# Tuning a nanobody against a Bacillales acylphosphatase

The target was an acylphosphatase from Bacillales, a member of a family of small enzymes that hydrolyse acyl phosphates. The binder was a nanobody of 125 residues. All structures and changes in binding described here were computed, and none was measured.

Target sequence: MVRKKVTFSGRVQKVGFRLEIYCISQRMKLTGWVKNLKDGSVEAELQGEESQIYFLVNCMQSLKRASVKKMTITELPISEGEENFTIVG

Starting nanobody: QVQLVETGGGLVQTGGSLRLSCKASGRTSGLLTMGWFRQAPGKERDFVAKIALLPGILTYADSVKGRFTISRDNASNMVYLLMNNLKPEDTAVYYCAAEVLVPVTPKTLVLTLYWGQGTQVTVSS

Backbone model:
């Protein structure tokens, strides 16, 4: 059980990117959130099994309708009791 | 700290086939994707194909769909590009590329792009 902040930059807004993250998070039993940032990037916090987080990240890197040019992943403290994944903006 | 070495380039006639190979070595623990780009004389470097290694997702440029196949040996960091039905417009230097999550601090990984040296593919009429 780990928690990570992931920032995706490039052509990642208005291409169904956050919805895809949500769908994969449900399959991988990940909790957290995803939002669009004003600078055009997408930011997510993902909590769950580390291998499932990297599976999601790799899927998003390969999403045909998007173009991820930069990605940063930062370790975060676990949020105890988190049960849901939310699209927050 | 990732090295990419291409092999398999050469001269072929229109309609012919080639298979390019790329081996990744060094610090490969954060490897996410491997793929191929090409650069024709006087042009920008263009995407050809890539594979996302964990889920095995394949992506192709429209210009090569149905003719080129990217694949990976699951037991190694070897990636192949099988190029069939080659055309003169496929003439280019072909570069292997890899996207690797590399630690920049103990808590932060950054996606980093590595390139091979390139291998020439020439398709004659």

Residues are numbered sequentially along each chain, without an antibody numbering scheme. The site comprised a helical face of the target running from Y54 to S62, the nearby loop residue K64, and a strand from M71 to E75. In the starting model, the binder's CDR1 and CDR2 loops met the helix, while CDR3 touched the helix and ran alongside the strand.

Each candidate was made from, and compared with, the parent sequence, meaning the best design at that point.

## 1. T33G

Binder T33, in CDR1, only grazed target N58, Q61 and S62. With T33G, the binder was predicted to bind about equally well, and the parent was kept.

Glycine made no lasting contact, and binder L109 lost its packing against target Y54. The threonine apparently contributed little in this setting.

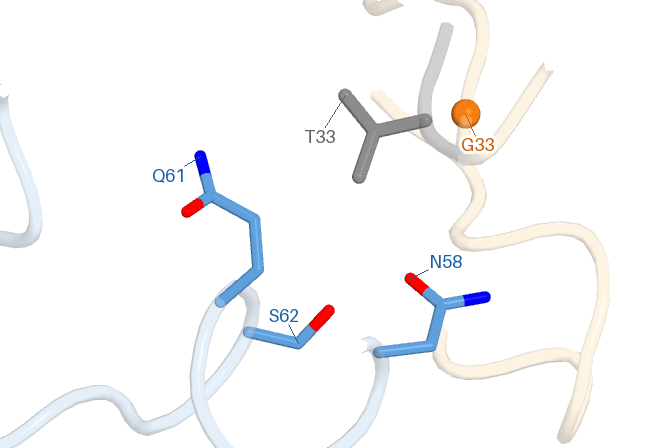
T33G near target N58, Q61 and S62, with the old side chain in gray, the new one in orange and target residues in blue. In every panel, a dashed line is a polar contact in that particular model; a bond that most other predictions lack is treated as absent in the text.

## 2. L53T

Binder L53, in CDR2, lay at the edge of contact with target N58. Introducing L53T increased the predicted affinity, and this candidate became the parent sequence.

The threonine formed a hydrogen bond to N58. An asparagine amide can both donate and accept hydrogen bonds, so a small polar neighbour probably suited it better than leucine's hydrocarbon side chain.

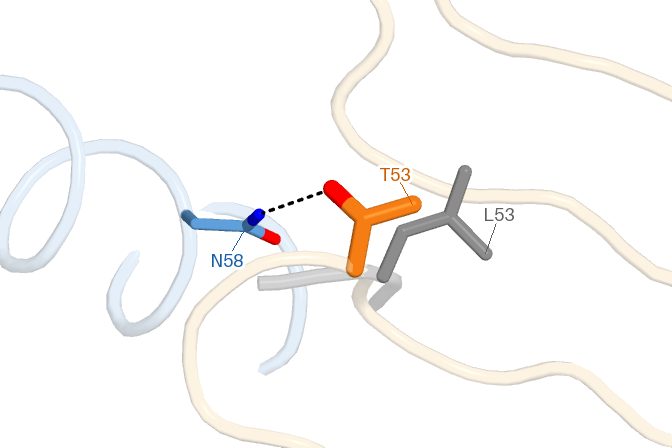
L53T beside target N58.

## 3. T53S and V110W

Binder T53 hydrogen-bonded to target N58, while V110 in CDR3 brushed target M71 and T72. Introduced into the parent sequence, T53S and V110W produced a large predicted loss in binding and were discarded.

No reliable model of the complex emerged. Tryptophan may have been too bulky beside the strand, or serine may have held CDR2 less firmly than threonine, but the two effects could not be separated.

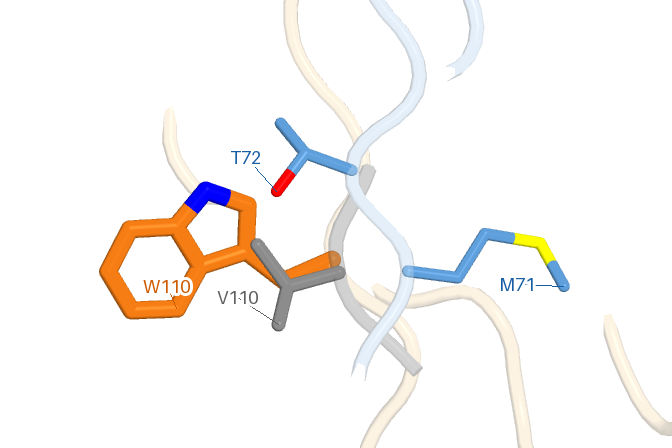
V110W beside target M71 and T72.

## 4. T108N and L109S

In CDR3, binder T108 hydrogen-bonded to target T74, and L109 rested against target Y54 while pairing its backbone with that of I73. When the binder was modified with T108N and L109S, its computed affinity fell sharply, so the parent stayed.

The binder could not be placed with confidence. Both substitutions removed side chains well suited to an extended backbone, and serine also gave up a hydrophobic surface. Either might have weakened the strand pairing.

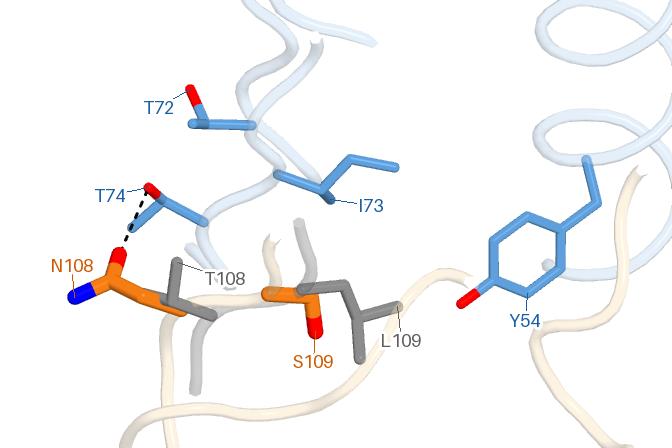
T108N and L109S with target Y54, T72, I73 and T74.

## 5. L111V

Binder L111, in CDR3, lay against target M71 and shared a backbone hydrogen bond with it. The complex bearing L111V was predicted to be far looser than the parent's, and the substitution was dropped.

The model gave no dependable binding position. Valine is hydrophobic too, but it is shorter and branches closer to the backbone, which suggested that leucine's reach and shape mattered here.

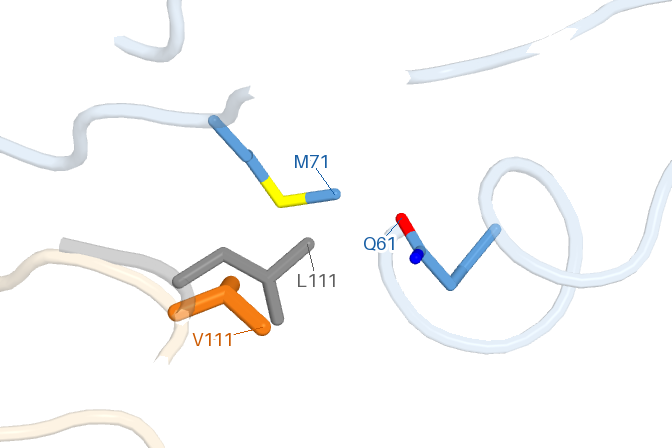
L111V with target Q61 and M71.

## 6. L109F

Binder L109 linked the two parts of the site, its side chain meeting target Y54 and its backbone bonding to I73. With L109F, the binder was expected to bind much worse, and leucine was retained.

The placement of the binder was again uncertain. A rigid aromatic ring may not have fitted where leucine did, so hydrophobicity alone seemed insufficient at this position.

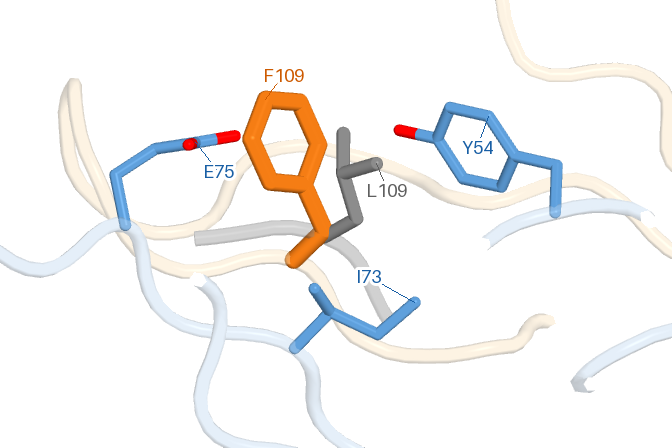
L109F among target Y54, I73 and E75.

## 7. K50R and L54D

In the parent's CDR2, K50 made only glancing contact with target Q61 and S62, and L54 leaned on target F55. Introducing K50R and L54D decreased the predicted affinity, and neither was carried forward.

Binder R50 hydrogen-bonded to the backbone of target Q61, and D54 made a backbone hydrogen bond to N58. However, the packing against F55 and the bond from binder T53 to N58 disappeared. Placing a charge beside an aromatic patch may have cost more than the new bonds returned.

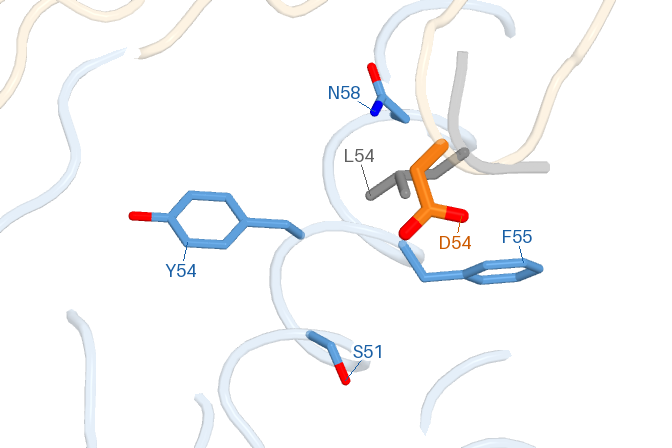
L54D with target S51, Y54, F55 and N58.

## 8. L32S and L109M

Binder L32, in CDR1, packed against target N58 and bonded to it through the backbone, while L109 engaged target Y54 and I73. Introduced together, L32S and L109M produced a loss in modelled binding, leaving the parent in place.

Methionine preserved the contacts of L109. Serine hydrogen-bonded to target N58 and Q61, and binder D62 gained a salt bridge with target K64. Yet binder T53 lost its bond to N58, and binder E99 no longer packed against Q61. The new polar contacts, which compete with water, perhaps failed to repay these losses.

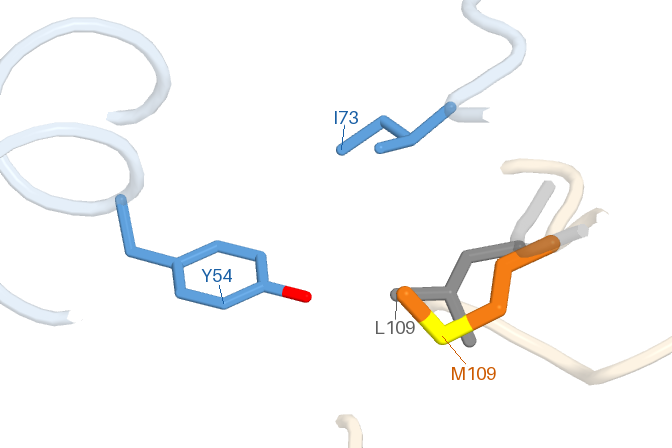
L109M beside target Y54 and I73.

## 9. P55T and E99D

Binder P55, in CDR2, sat against target F55, N58 and C59, while E99 in CDR3 both touched and hydrogen-bonded to target Q61. With P55T and E99D, the predicted affinity rose greatly, and this candidate became the parent sequence.

Threonine kept the proline's packing and added a backbone hydrogen bond to N58. Binder T53 traded its earlier bond to N58 for a backbone one, and L54 gained a backbone bond to the same residue. The shorter D99 scarcely reached Q61, which binder T33 now rested against.

Proline lacks a backbone NH and restricts loop shape, so replacing it plausibly let CDR2 close around N58. Neither substitution was tested alone, however, so the gain belonged to the pair.

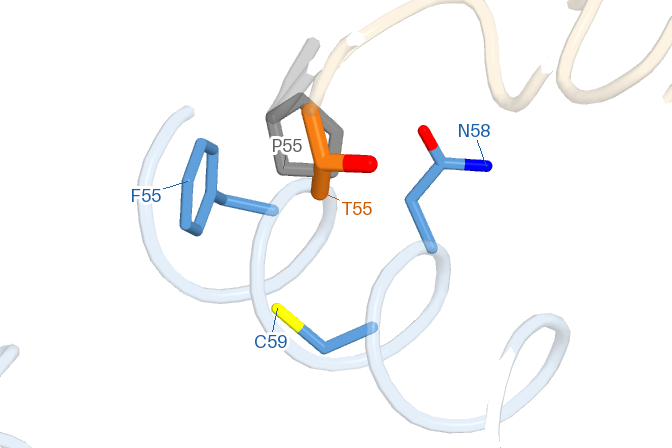
P55T against target F55, N58 and C59.

## 10. V102E and K107T

In CDR3, binder V102 had no persistent target contact, whereas K107 lay against target E75 and paired with its backbone. The complex bearing V102E and K107T was predicted to be about as tight as the parent's, and the parent was kept.

Glutamate stayed clear of the target, and threonine preserved both contacts with E75. Position 107 therefore seemed to rely more on its backbone than on a positive charge.

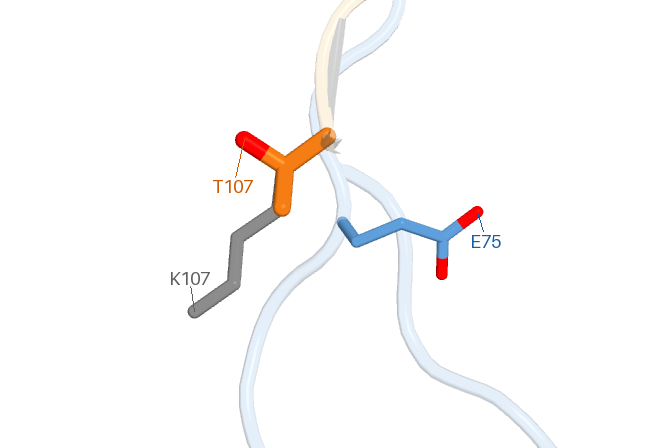
K107T beside target E75.

## 11. L54G and T108I

Binder L54 now packed against target Y54 and N58, with a backbone bond to N58, and T108 hydrogen-bonded to target T74. Given L54G and T108I, the binder was predicted to bind far worse, and both were rejected.

Glycine kept the backbone bond but lost the packing. Isoleucine, lacking a hydroxyl, merely skimmed target T72, I73 and T74. Binder T33 and K50 also lost contact with target Q61, and T53 lost its backbone bond to N58. Both parts of the interface appeared weakened, so neither substitution could be singled out.

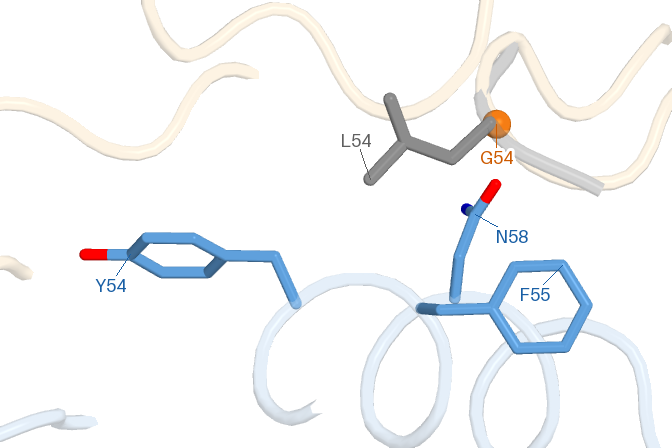
L54G with target Y54, F55 and N58.

## 12. V110E

Binder V110 had only marginal contact with target M71 and T72. Introducing V110E left the predicted affinity essentially unchanged, and it was not adopted.

Glutamate settled against T72 without evident benefit. Side chains alternate sides along a strand, so position 110 probably faced away from L109 and L111, where a flexible charged group could stay hydrated.

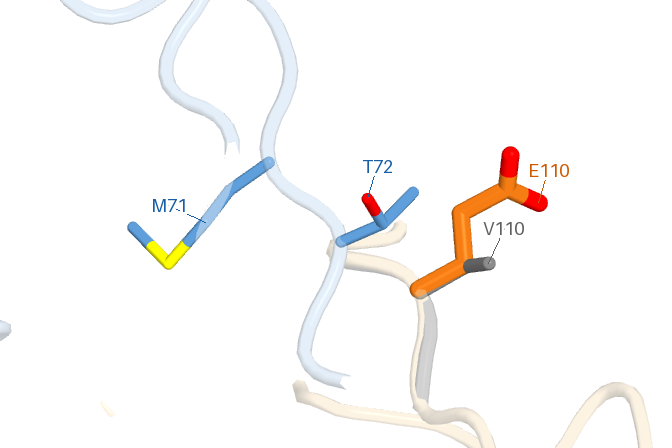
V110E beside target M71 and T72.

## 13. L32F and L101R

Binder L32 touched target Q61 and made a backbone bond to N58, while L101 in CDR3 nestled against target Y54 and I73. Introduced into the parent sequence, L32F and L101R produced a large loss in computed binding and were set aside.

Phenylalanine kept the bond and spread over target Y54, V57 and Q61. Arginine still touched Y54 but lost I73, and binder L109 came away from Y54. A charge in this hydrophobic patch was a plausible cause, though crowding by the new ring could also have contributed.

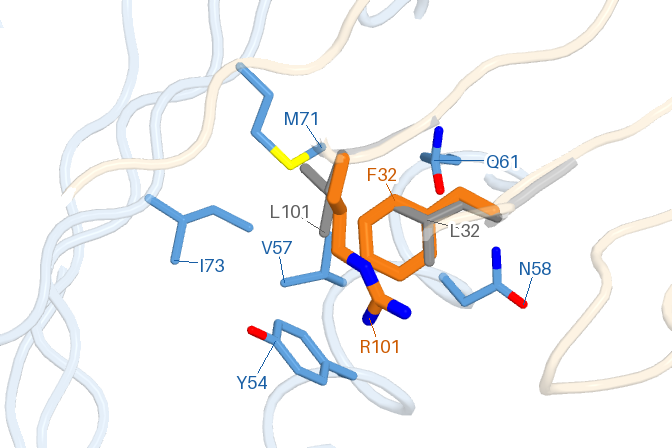
L32F and L101R among target Y54, V57, N58, Q61, M71 and I73.

## 14. T33Q and L54I

Binder T33 rested on target Q61, and binder L54 met target Y54 and N58. When T33Q and L54I were made, the predicted affinity held roughly steady, and the parent remained.

Glutamine maintained the Q61 contact. Isoleucine kept the leucine's contacts and also reached target F55, while binder L109 lost touch with target Y54. An aliphatic side chain of the same size appeared to serve about as well at position 54.

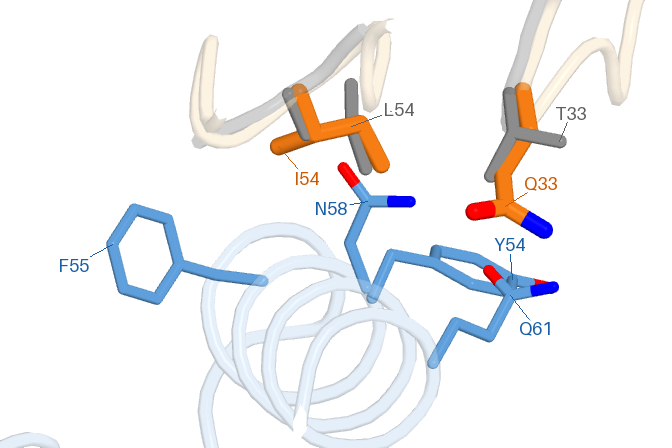
T33Q and L54I with target Y54, F55, N58 and Q61.

## 15. L54Y

Binder L54 combined side-chain packing against target Y54 and N58 with its backbone bond to N58. The complex bearing L54Y was predicted to be looser than the parent's, so leucine stayed.

The tyrosine retained those contacts and added target F55, and binder A52 came against N58. However, binder L32 and T33 lost their packing with target Q61, and K50 lost its bond to that residue's backbone. The larger ring may have shifted the binder away from that end of the helix.

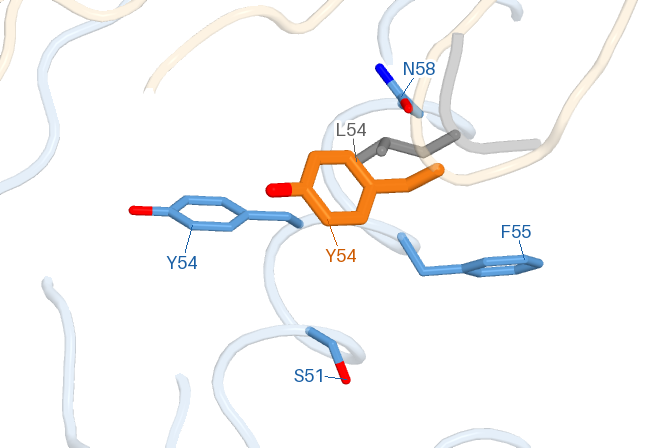
L54Y with target S51, Y54, F55 and N58.

## 16. A52Y

Binder A52, in CDR2, lightly touched target N58 and S62. With A52Y, the binder was expected to bind about equally well, and the substitution was not carried forward.

Tyrosine packed against target Q61 and S62, while binder T33 and K50 lost their Q61 contacts. The binder's framework residue K65 also no longer sat close to the like-charged target K64. These gains and losses may have cancelled.

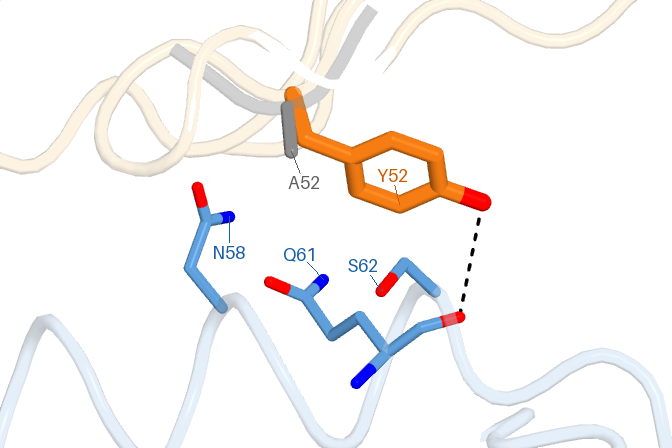
A52Y near target N58, Q61 and S62.

## 17. T55V and L101A

Binder T55 lay against target F55, N58 and C59, with a backbone bond to N58, and L101 covered target Y54 and I73. Introducing T55V and L101A decreased the modelled affinity, and the parent was retained.

Valine kept the backbone bond and most of the packing, losing only C59. Alanine made no stable target contact. Uncovering the hydrophobic patch seemed the likelier cost, although the substitutions were not tested separately.

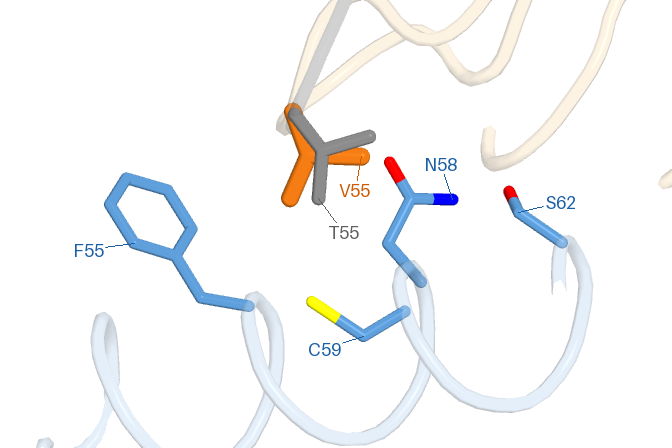
T55V with target F55, N58, C59 and S62.

## 18. L54G and K107R

Binder L54 engaged target Y54 and N58, while K107 packed against target E75 and paired with its backbone. Introduced into the parent sequence, L54G and K107R produced a large predicted loss in binding and were discarded.

Arginine kept the E75 contacts and added a hydrogen bond to its backbone. Glycine again retained only the backbone bond to N58, and binder T33 left target Q61. Both candidates containing L54G fared much worse, suggesting that lost packing or extra loop flexibility was costly, though L54G was never tested alone.

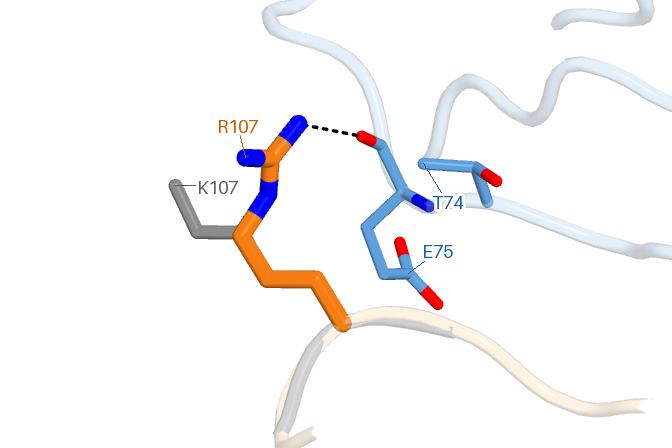
K107R beside target T74 and E75.

## The final design

The best design was candidate 9, which carried L53T, P55T and E99D. It was predicted to bind far better than the starting nanobody, and its interface was modelled with confidence.

Final nanobody: QVQLVETGGGLVQTGGSLRLSCKASGRTSGLLTMGWFRQAPGKERDFVAKIATLTGILTYADSVKGRFTISRDNASNMVYLLMNNLKPEDTAVYYCAADVLVPVTPKTLVLTLYWGQGTQVTVSS

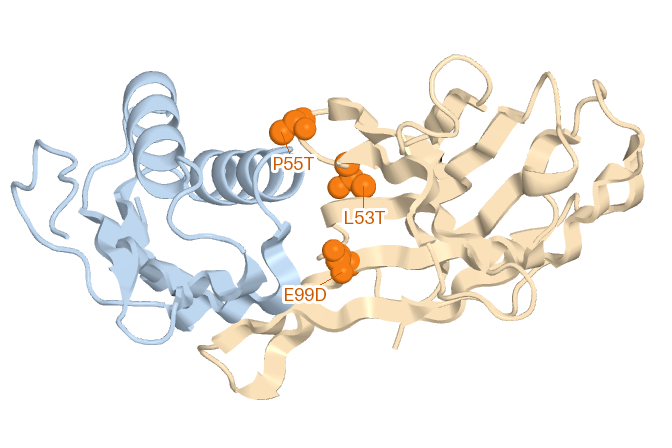
The whole final complex, with the target in pale blue, the binder in pale orange and the side chains that differ from the start as orange spheres.

## What this target wants from a binder

On the helix, the predictions favored surrounding target N58 with backbone hydrogen bonds from binder positions 32, 53, 54 and 55. The best design had threonine at 53, and threonine in place of proline at 55 together with aspartate at 99. Position 54 did best with leucine or isoleucine against target Y54. Tyrosine there was predicted to bind worse, as were the pairs containing glycine or aspartate.

Along the strand, the predictions favored backbone pairing of binder 107, 109 and 111 with target E75, I73 and M71, supported by the hydrogen bond from T108 to target T74. Leucine was preferred at 109 and 111, where phenylalanine and valine, respectively, were each very costly alone. Every candidate that replaced L32, L101 or T108 also lost predicted affinity, although always with a second substitution present.

Binder positions 33, 52, 102, 107 and 110 accepted some changes without predicted gain, though tryptophan at 110 remained suspect. Overall, the predictions favored well-fitted aliphatic side chains and backbone hydrogen bonds, and argued against adding bulk or charge around the target's Y54, F55 and I73.